# Mutations in a helical minibinder against biglycan

The starting design is an 88-residue minibinder with four helices, and the prediction cannot place it on its target with any certainty. That target is biglycan, a leucine-rich repeat proteoglycan of the extracellular matrix. Every structure and effect described here is computed from a model of the complex, not measured.

Target sequence: MMSCQAHCTYRLCLRTRVSGFPMVPPGQHEATATSGLPDLDALTPTYSAICPWWPATCVVSLKTVPKEISPDTTLLDLQNNGITELKKDDFKGLQHLYALVLVNNKISKIHPKAFSPLRKLQKLYISKNHLVEIPPNLPSSLVELRIHDNKIKKVSKAVFSGLKNMNCIEMGGNPLENSGFEPGAFDGLKLNYLRISEAKLTGIPKDLPETLNELHLDHNKIQAIELEDLLRYSKLYRLGLGHNHIRMIENGSLTFMPTLRELHLDNNKLAKVPPGLPDLKFLQVVYLHSNNITKVGINDFCPVGFGVKRAYYNGISLFNNPVPYWEVQPATFRCVTDRLAIQFGNYKK

Starting binder sequence: SSIIFFFRELISAIEEAGHSSRDVRDKLIEIVRRYRRLISSSGDSDDERDEIEKLALIIEIFLDETGGTPESLRRLRELLESLLDRAR

Structure prediction before any mutation:
């Protein structure tokens, strides 16, 4: 029935929607909800309103949010449409909405009260739009915000105020510079995960939440890690700094992250292995490939001596550096139990 | 890619189902939650993370709403196989 030439239908992606389809005439796009068995067809991709998973050859692009959305809706998926703005009443009555997906639209304007009806909203995916700012008045219920690939240059003070449940923010692919973060922009958040990749950062942001377990800053313009840059982030398990311009990591700077498990420093300008790796007792992964490392010291990765093995060391990459593998003493990796964890690769450079 | 592996693991769990749809439901929820954690820490592109997170979200909500009945799991498997074919 889903002929691209005959019909375009809304698919409400979730709630116990009984598929007793009213067939929508061409040019009408309504989400319907009835009680009963779930409509698994709502997961079928379409380019129409609610379930935009349909093949590209059958596309009806919405310019606005549909008017008649069932109030029982728990997930509203409007991905891959042409919506340009979110108006005051676009989500009126959707008090059960748990997740809102607006990825890949043309949204440049959001009314300050657009999200006010969404008292239970936990997930907002609004990546690949034309936003120049973080939306104001985000629901206090929000747990996860994905807003990558917009045009955001500034994170204003208090924009996240009251978001005590916020756990995850993905905001990479925005033209953010360090000066774009107003002092206090992240105050009050107990965030576990933050990704600000593919931006214009020249240094580690100073005022991110102390609660972070993961900080991903890959594909920026960071040139060095200075002594106190990481002082605030003592709870990190993963720090991603790949594809930056880092030439130097100051001695002592890594000691502020005693529980660090993964450190990604690949594709930088390092001339030597960063100091302090042996002191990171829980370190499992350190990527150093594609740098300018010319020598590796015998104590660069392992504590002095031939003590207890570090069974969890499972990813040390050094390939694509000037240092040839035969210049690295075997005792350098004396604490590593799985030698397959060590990746020298070719020594071309 | 990670999304292909995710689809295959979900399909395999449905196919290995024993006598209870509840056992399968709990296993599927566990797989979904594990992949969400893996993708959150991945260095993969933001687009791939978005697609996996959206799919994981849909599956979690679907299983919670339907209870993972045999009929619903059969339809979910068919959808997953269709999505896997298109991802290749």
């Amino acid at each position: 029935m889903m002929s691209c030439q005959a019909h375009c239908t809304y698919r409400l992606c979730l709630r116990t929607r009984v598929s007793g389809f009213p067939m929508v005439p061409p040019g009408q796009h309504e989400a319907t909800a009835t009680s009963g068995l779930p409509d698994l067809d709502a997961l079928t991709p379409t380019y129409s309103a609610i379930c935009p998973w349909w093949p590209a050859t059958c596309v009806v692009s919405l310019k606005t949010v549909p008017k008649e959305i069932s109030p029982d809706t728990t997930l509203l998926d409007l991905q891959n449409n042409g919506i340009t703005e979110l108006k005051k009443d676009d989500f009126k009555g959707l008090q059960h909405l748990y997740a809102l997906v607006l990825v890949n639209n043309k949204i440049s304007k959001i009314h300050p009260k657009a999200f006010s009806p969404l008292r239970k909203l936990q997930k907002l995916y609004i990546s690949k739009n034309h936003l120049v700012e973080i939306p104001p008045n985000l629901p206090s219920s929000l747990v996860e915000l994905r807003i990558h690939d917009n045009k955001i240059k500034k994170v204003s003070k208090a924009v996240f105020s009251g978001l005590k449940n916020m756990n995850c923010i993905e905001m990479g692919g925005n033209p953010l510079e360090n000066s774009g973060f107003e002092p206090g922009a992240f105050d009050g958040l107990k965030l576990n995960y933050l990704r600000i990749s593919e931006a214009k950062l020249t240094g580690i942001p100073k005022d991110l939440p102390e609660t972070l377990n993961e900080l991903h800053l890959d594909h920026n313009k960071i040139q060095a890690i200075e002594l106190e840059d990481l002082l605030r982030y003592s709870k990190l398990y993963r720090l991603g700094l790949g594809h930056n311009h880092i030439r130097m990591i100051e001695n002592g700077s890594l000691t502020f992250m005693p529980t660090l498990r993964e450190l990604h420093l690949d594709n930088n300008k390092l001339a030597k292995v960063p100091p302090g790796l042996p002191d990171l007792k829980f370190l499992q992964v350190v990527y150093l490939h594609s740098n300018n490392i010319t020598k590796v010291g015998i104590n660069d990765f392992c504590p002095v001596g031939f003590g207890v093995k570090r069974a969890y060391y499972n990813g040390i990459s050094l390939f694509n550096n000037p240092v040839p593998y035969w210049e690295v003493q075997p005792a350098t990796f004396r604490c590593v139990t799985d030698r397959l964890a060590i990746q020298f690769g070719n020594y071309k450079k | 890619s990670s999304i292909i592996f995710f689809f295959r693991e979900l399909i395999s769990a449905i196919e290995e189902a024993g006598h209870s749809s509840r056992d399968v439901r709990d296993k599927l929820i566990e797989i979904v939650r594990r992949y969400r954690r893996l993708i959150s820490s991945s260095g993969d592109s933001d687009d791939e993370r978005d697609e996996i997170e959206k799919l994981a979200l849909i599956i979690e909500i679907f299983l919670d709403e339907t209870g993972g009945t045999p009929e619903s799991l059969r339809r979910l498997r068919e959808l997953l196989e269709s999505l896997l074919d298109r991802a290749r």

Each design is compared with its parent, the best design up to that point.

## Helix 3 and the loop before it

The first design changes binder aspartate 50 to glutamate in helix 3, where no contacts can yet be assigned. Predicted binding stays about the same. With the longer acid the binder's placement is still uncertain, and the mutation is dropped.

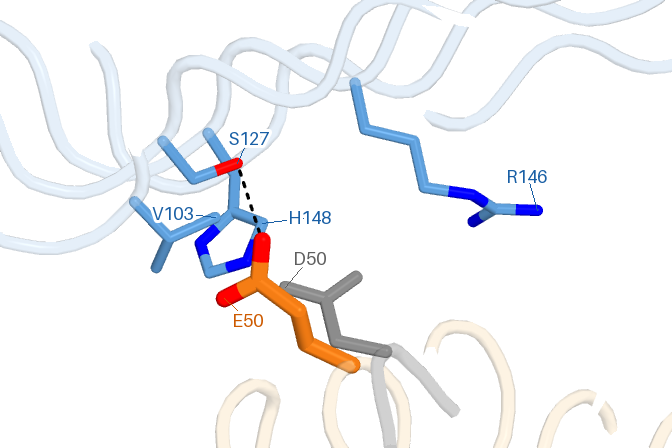
Aspartate 50 to glutamate, with the old side chain gray, the new one orange, and target Val103, Ser127, Arg146 and His148 blue. These views use one predicted model apiece and draw its polar contacts as dashes; the description keeps to bonds found in a majority of the models.

The next design changes glutamate 51 to threonine, at a neighbouring position that also has no assignable partners. It is predicted to bind much like the parent. No reliable placement emerges, and the parent stands.

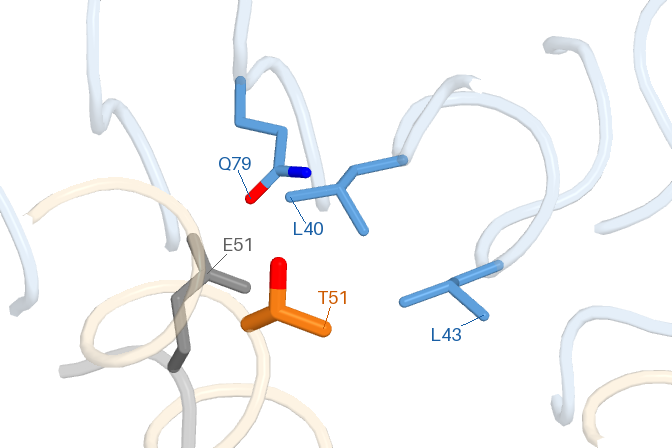
Glutamate 51 to threonine, with target Leu40, Leu43 and Gln79.

Serine 41 to glycine alters the loop between helices 2 and 3, whose contacts are likewise unknown. This design is predicted to bind more tightly and becomes the parent. The binder now has a defined placement, with Gly41 just grazing target Arg195, His216 and Arg238. Such light contact suggests an indirect benefit: glycine allows backbone angles that may help the loop fit the surface.

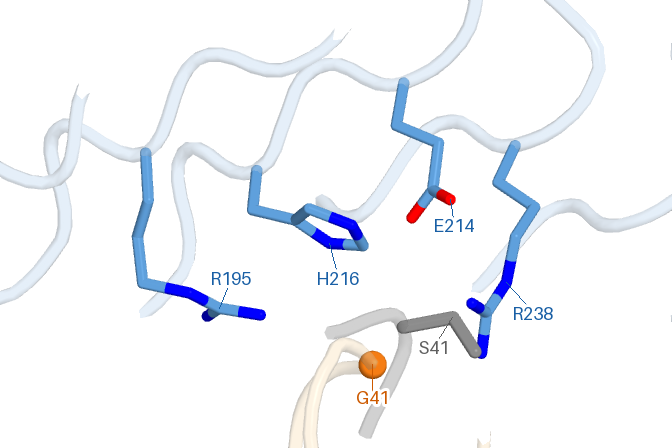
Serine 41 to glycine, with target Arg195, Glu214, His216 and Arg238.

## Helix 4 and charged positions on helices 2 and 3

Arginine 75 to glutamate reverses the charge of a helix 4 residue that brushes target Thr34 and Leu37. Predicted binding is essentially unchanged, so the parent stays. The binder shifts and Glu75 finds no lasting partner, which suggests that this position contributes little.

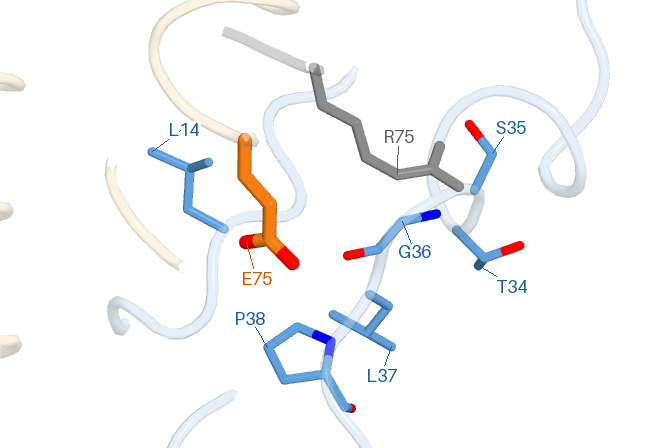
Arginine 75 to glutamate, with target Leu14, Thr34, Leu37 and Pro38.

One design combines arginine 36 to histidine in helix 2 with arginine 86 to glutamine in helix 4. Arg36 forms a salt bridge with target Glu144 but lies near the positive Lys123, while Arg86 only skims target Trp54. The pair makes no appreciable difference to predicted binding and is not kept. His36 lightly meets target Arg146, and Gln86 has no stable contact. As the binder moves, its Asp46 and Arg49 engage target Lys128 and Asp149, while its Ser40 loses target Tyr193, His216 and Arg238. These changes may cancel.

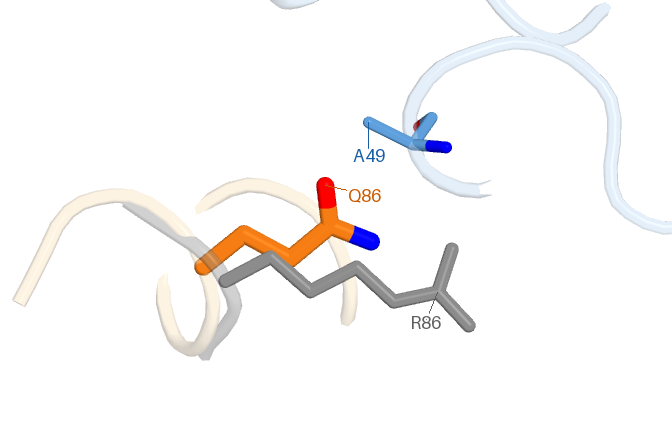
Arginine 86 to glutamine, with target Ala49 and the old binder superimposed on the new pose.

Glutamate 53 to aspartate shortens a helix 3 side chain that rests against target Tyr125 and Arg146, pairing with the arginine but lying close to the negative Glu144. The design is predicted to bind about as tightly as the parent, which is retained. Asp53 keeps the salt bridge but now sits near target Glu170, so one repulsion may simply replace another.

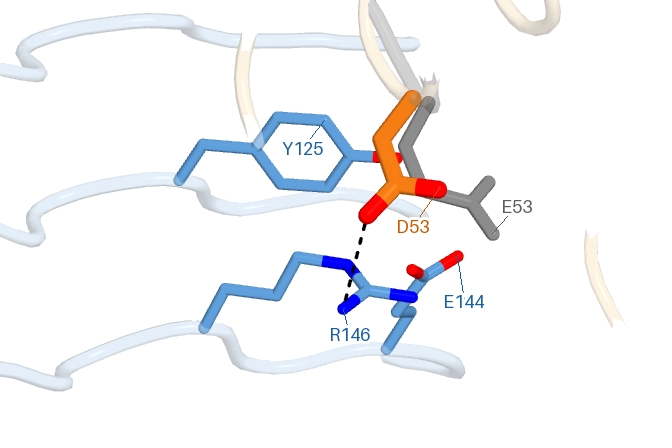
Glutamate 53 to aspartate, with target Tyr125, Glu144 and Arg146.

Serine 82 to proline affects a helix 4 residue with no persistent target contact. Predicted binding holds level, and the mutation is set aside. Pro82 also stays out of contact, although the binder shifts. Proline usually disturbs a helix, but any disturbance here seems to matter little to the interface.

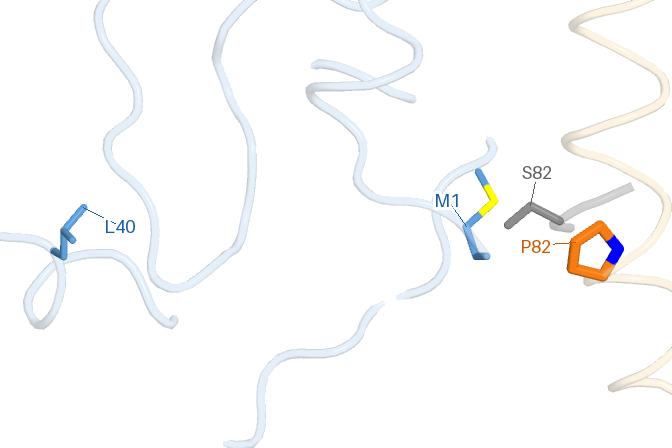
Serine 82 to proline, with target Met1 and Leu40.

Another design pairs aspartate 64 to arginine in helix 3 with leucine 79 to tyrosine in helix 4. Asp64 has no regular partner, and Leu79 only just reaches target Leu37. Tighter binding is predicted, and both mutations are carried forward. Arg64 grazes target Tyr98 and Tyr79 lies against target Ile50, while binder Arg49 loses its salt bridge to target Glu170 as the binder moves. The larger side chains may cover more surface, but neither mutation can be credited alone.

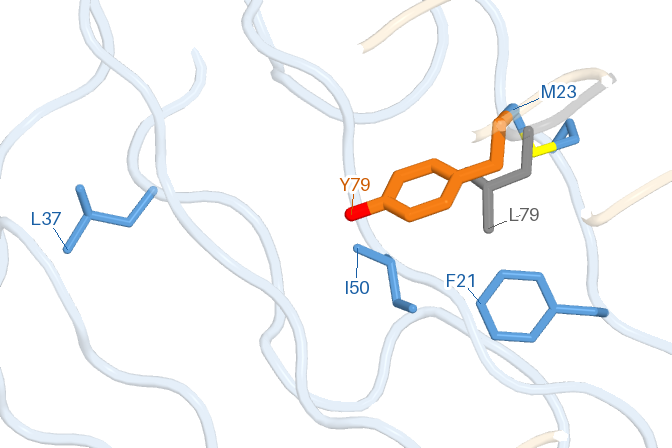
Leucine 79 to tyrosine, with target Phe21, Met23, Leu37 and Ile50.

## The target surface around Arg238, His148 and Arg146

Arginine 37 to phenylalanine replaces a helix 2 residue that has a backbone hydrogen bond with target Arg238. The design is predicted to bind neither more tightly nor more weakly, and the parent remains. Phe37 lies against target His216, Arg238, Glu262 and His264, but the binder shifts and its Ser40 loses a hydrogen bond to Arg238. That loss may offset the added packing.

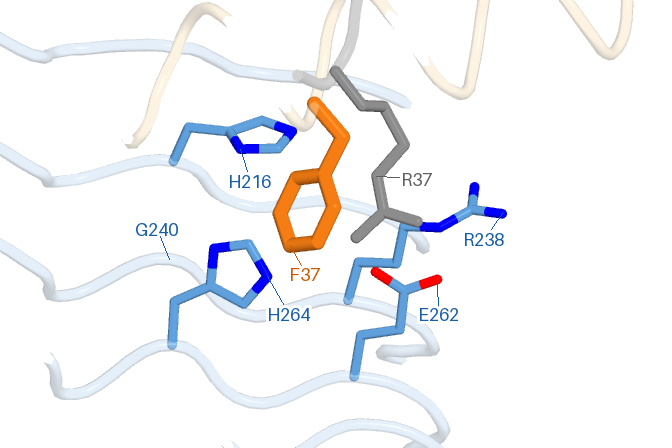
Arginine 37 to phenylalanine, with target His216, Arg238, Glu262 and His264 and the old binder superimposed on the new pose.

Aspartate 50 to glutamate is next made in the current parent, where Asp50 touches and hydrogen bonds to target His148. Predicted binding hardly moves, so aspartate stays. Glu50 keeps His148 and also reaches target Val103 and Ser127. The accompanying shift may cost as much as this gains, since binder Asp47 approaches the negative target Asp149 and binder Glu51 loses a hydrogen bond to target Gln79.

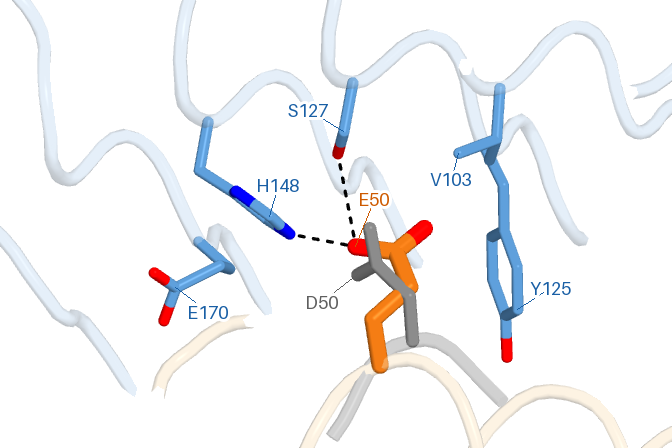
Aspartate 50 to glutamate, with target Val103, Tyr125, Ser127, His148 and Glu170.

Glutamate 53 to asparagine neutralizes the residue that forms a salt bridge with target Arg146 beside target Glu144. This design is predicted to bind far more tightly and becomes the parent. Asn53 nestles against target Tyr125 and Arg146 without the salt bridge, and binder Glu60 loses a hydrogen bond to target Tyr98. Both acids tried at position 53 can lie near a target acid, so the likely benefit is contact without repulsion.

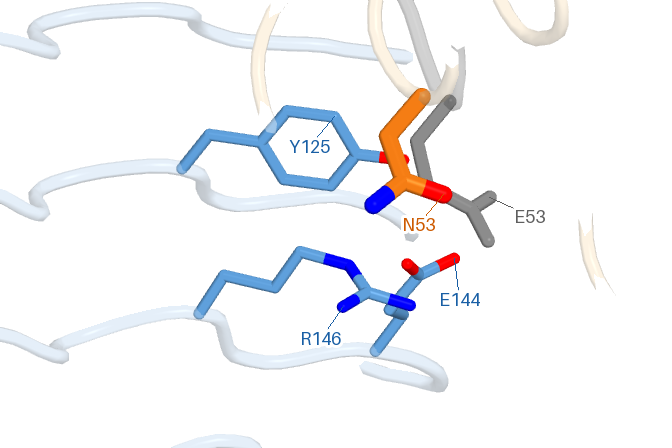
Glutamate 53 to asparagine, with target Tyr125, Glu144 and Arg146.

Aspartate 46 to serine changes a residue early in helix 3 that contacts target His148, close to the acidic Asp149 and Glu198. The prediction is for tighter binding, and the mutation is kept. Ser46 hydrogen bonds to target Lys128 and Asp149. The binder resettles, with Arg49 regaining its salt bridge to target Glu170 and Asp50 reaching target Val103 and Ser127. A small neutral hydroxyl probably suits this acidic patch because it can donate a hydrogen bond where a carboxylate is repelled.

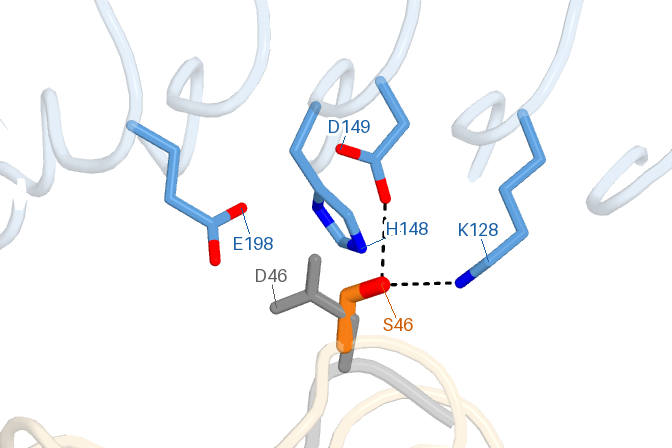
Aspartate 46 to serine, with target Lys128, His148, Asp149 and Glu198.

## Helix 2 beside target Tyr193 and Arg238

The next design joins arginine 8 to glutamate in helix 1 with arginine 37 to phenylalanine. Arg8 has no consistent target contact, and Arg37 now leans on target Arg238. The design is predicted to bind far more weakly and is discarded. Glu8 stays off the target, while Phe37 meets target Glu214 and Arg238. The binder shifts, and its Ser40 loses its hold on target Tyr193 and its hydrogen bond to Arg238, which may explain the drop. This design alone cannot separate the two mutations.

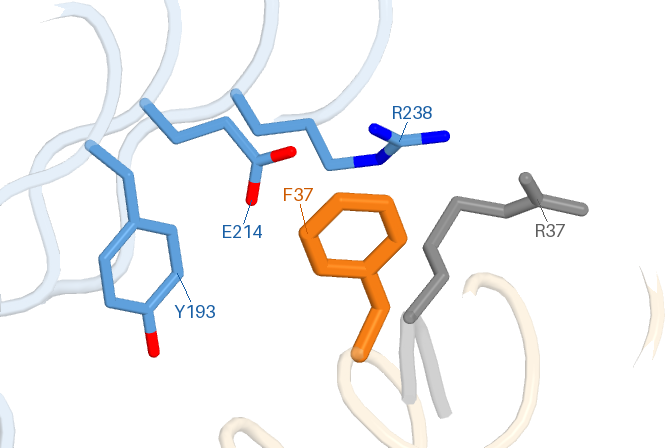
Arginine 37 to phenylalanine, with target Tyr193, Glu214 and Arg238.

Arginine 37 to phenylalanine is then made alone, again replacing the side chain that rests on target Arg238. Much weaker binding is predicted, so this mutation suffices for a large loss, and the parent is kept. Phe37 contacts target Glu214 and has a backbone hydrogen bond with Arg238. Binder Ser40 loses hydrogen bonds to target Tyr193 and Arg238, and binder Ser46 loses its backbone bond to target Lys128.

The same mutation is neutral in an earlier parent, so its cost appears to depend on how the binder sits. The bond between Ser40 and Arg238 breaks in every Phe37 design, whereas the backbone bond to Tyr193 is lost only in those predicted to bind more weakly.

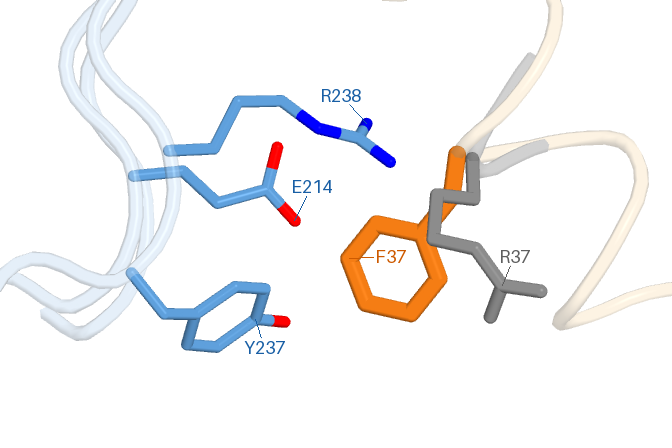
Arginine 37 to phenylalanine, with target Glu214, Tyr237 and Arg238.

## The whole interface

The best design carries serine 41 to glycine, aspartate 46 to serine, glutamate 53 to asparagine, aspartate 64 to arginine and leucine 79 to tyrosine. It is predicted to bind far more tightly than the starting design, with a confidently modelled interface.

Final binder sequence: SSIIFFFRELISAIEEAGHSSRDVRDKLIEIVRRYRRLISGSGDSSDERDEINKLALIIEIFLRETGGTPESLRRLREYLESLLDRAR

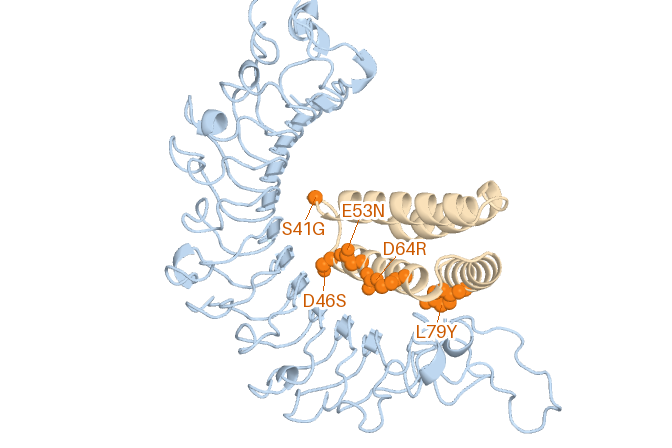
The final complex, with biglycan pale blue, the binder pale orange, and side chains that differ from the start as orange spheres.

Helix 3 carries most of the interface. In its polar first half, binder Asp47 and Asp50 pair with target Lys128, binder Arg49 with target Glu170, and binder Lys54 with target Asp77. Further along, the binder's hydrophobic Leu57, Ile58 and Ile61 cover a surface that includes target Leu12, Leu14, Leu75, Tyr98, Ala99 and Tyr125, and its Glu60 pairs with target Lys123. On the flanks, binder Arg36 pairs with target Glu144, binder Ser40 hydrogen bonds to target Tyr193, Arg195 and Arg238, and binder Leu83 rests on target Trp53. Most of these positions are untested by mutation.

The predictions favor neutral polar side chains where the target mixes positive and negative charges, namely serine at binder position 46 and asparagine at 53. They also favor glycine at 41, arginine at 37, and arginine at 64 together with tyrosine at 79. They argue against acids at 46 and 53, even where a salt bridge is available, and against phenylalanine at 37 when it comes at the expense of the hydrogen bonds made by binder Ser40.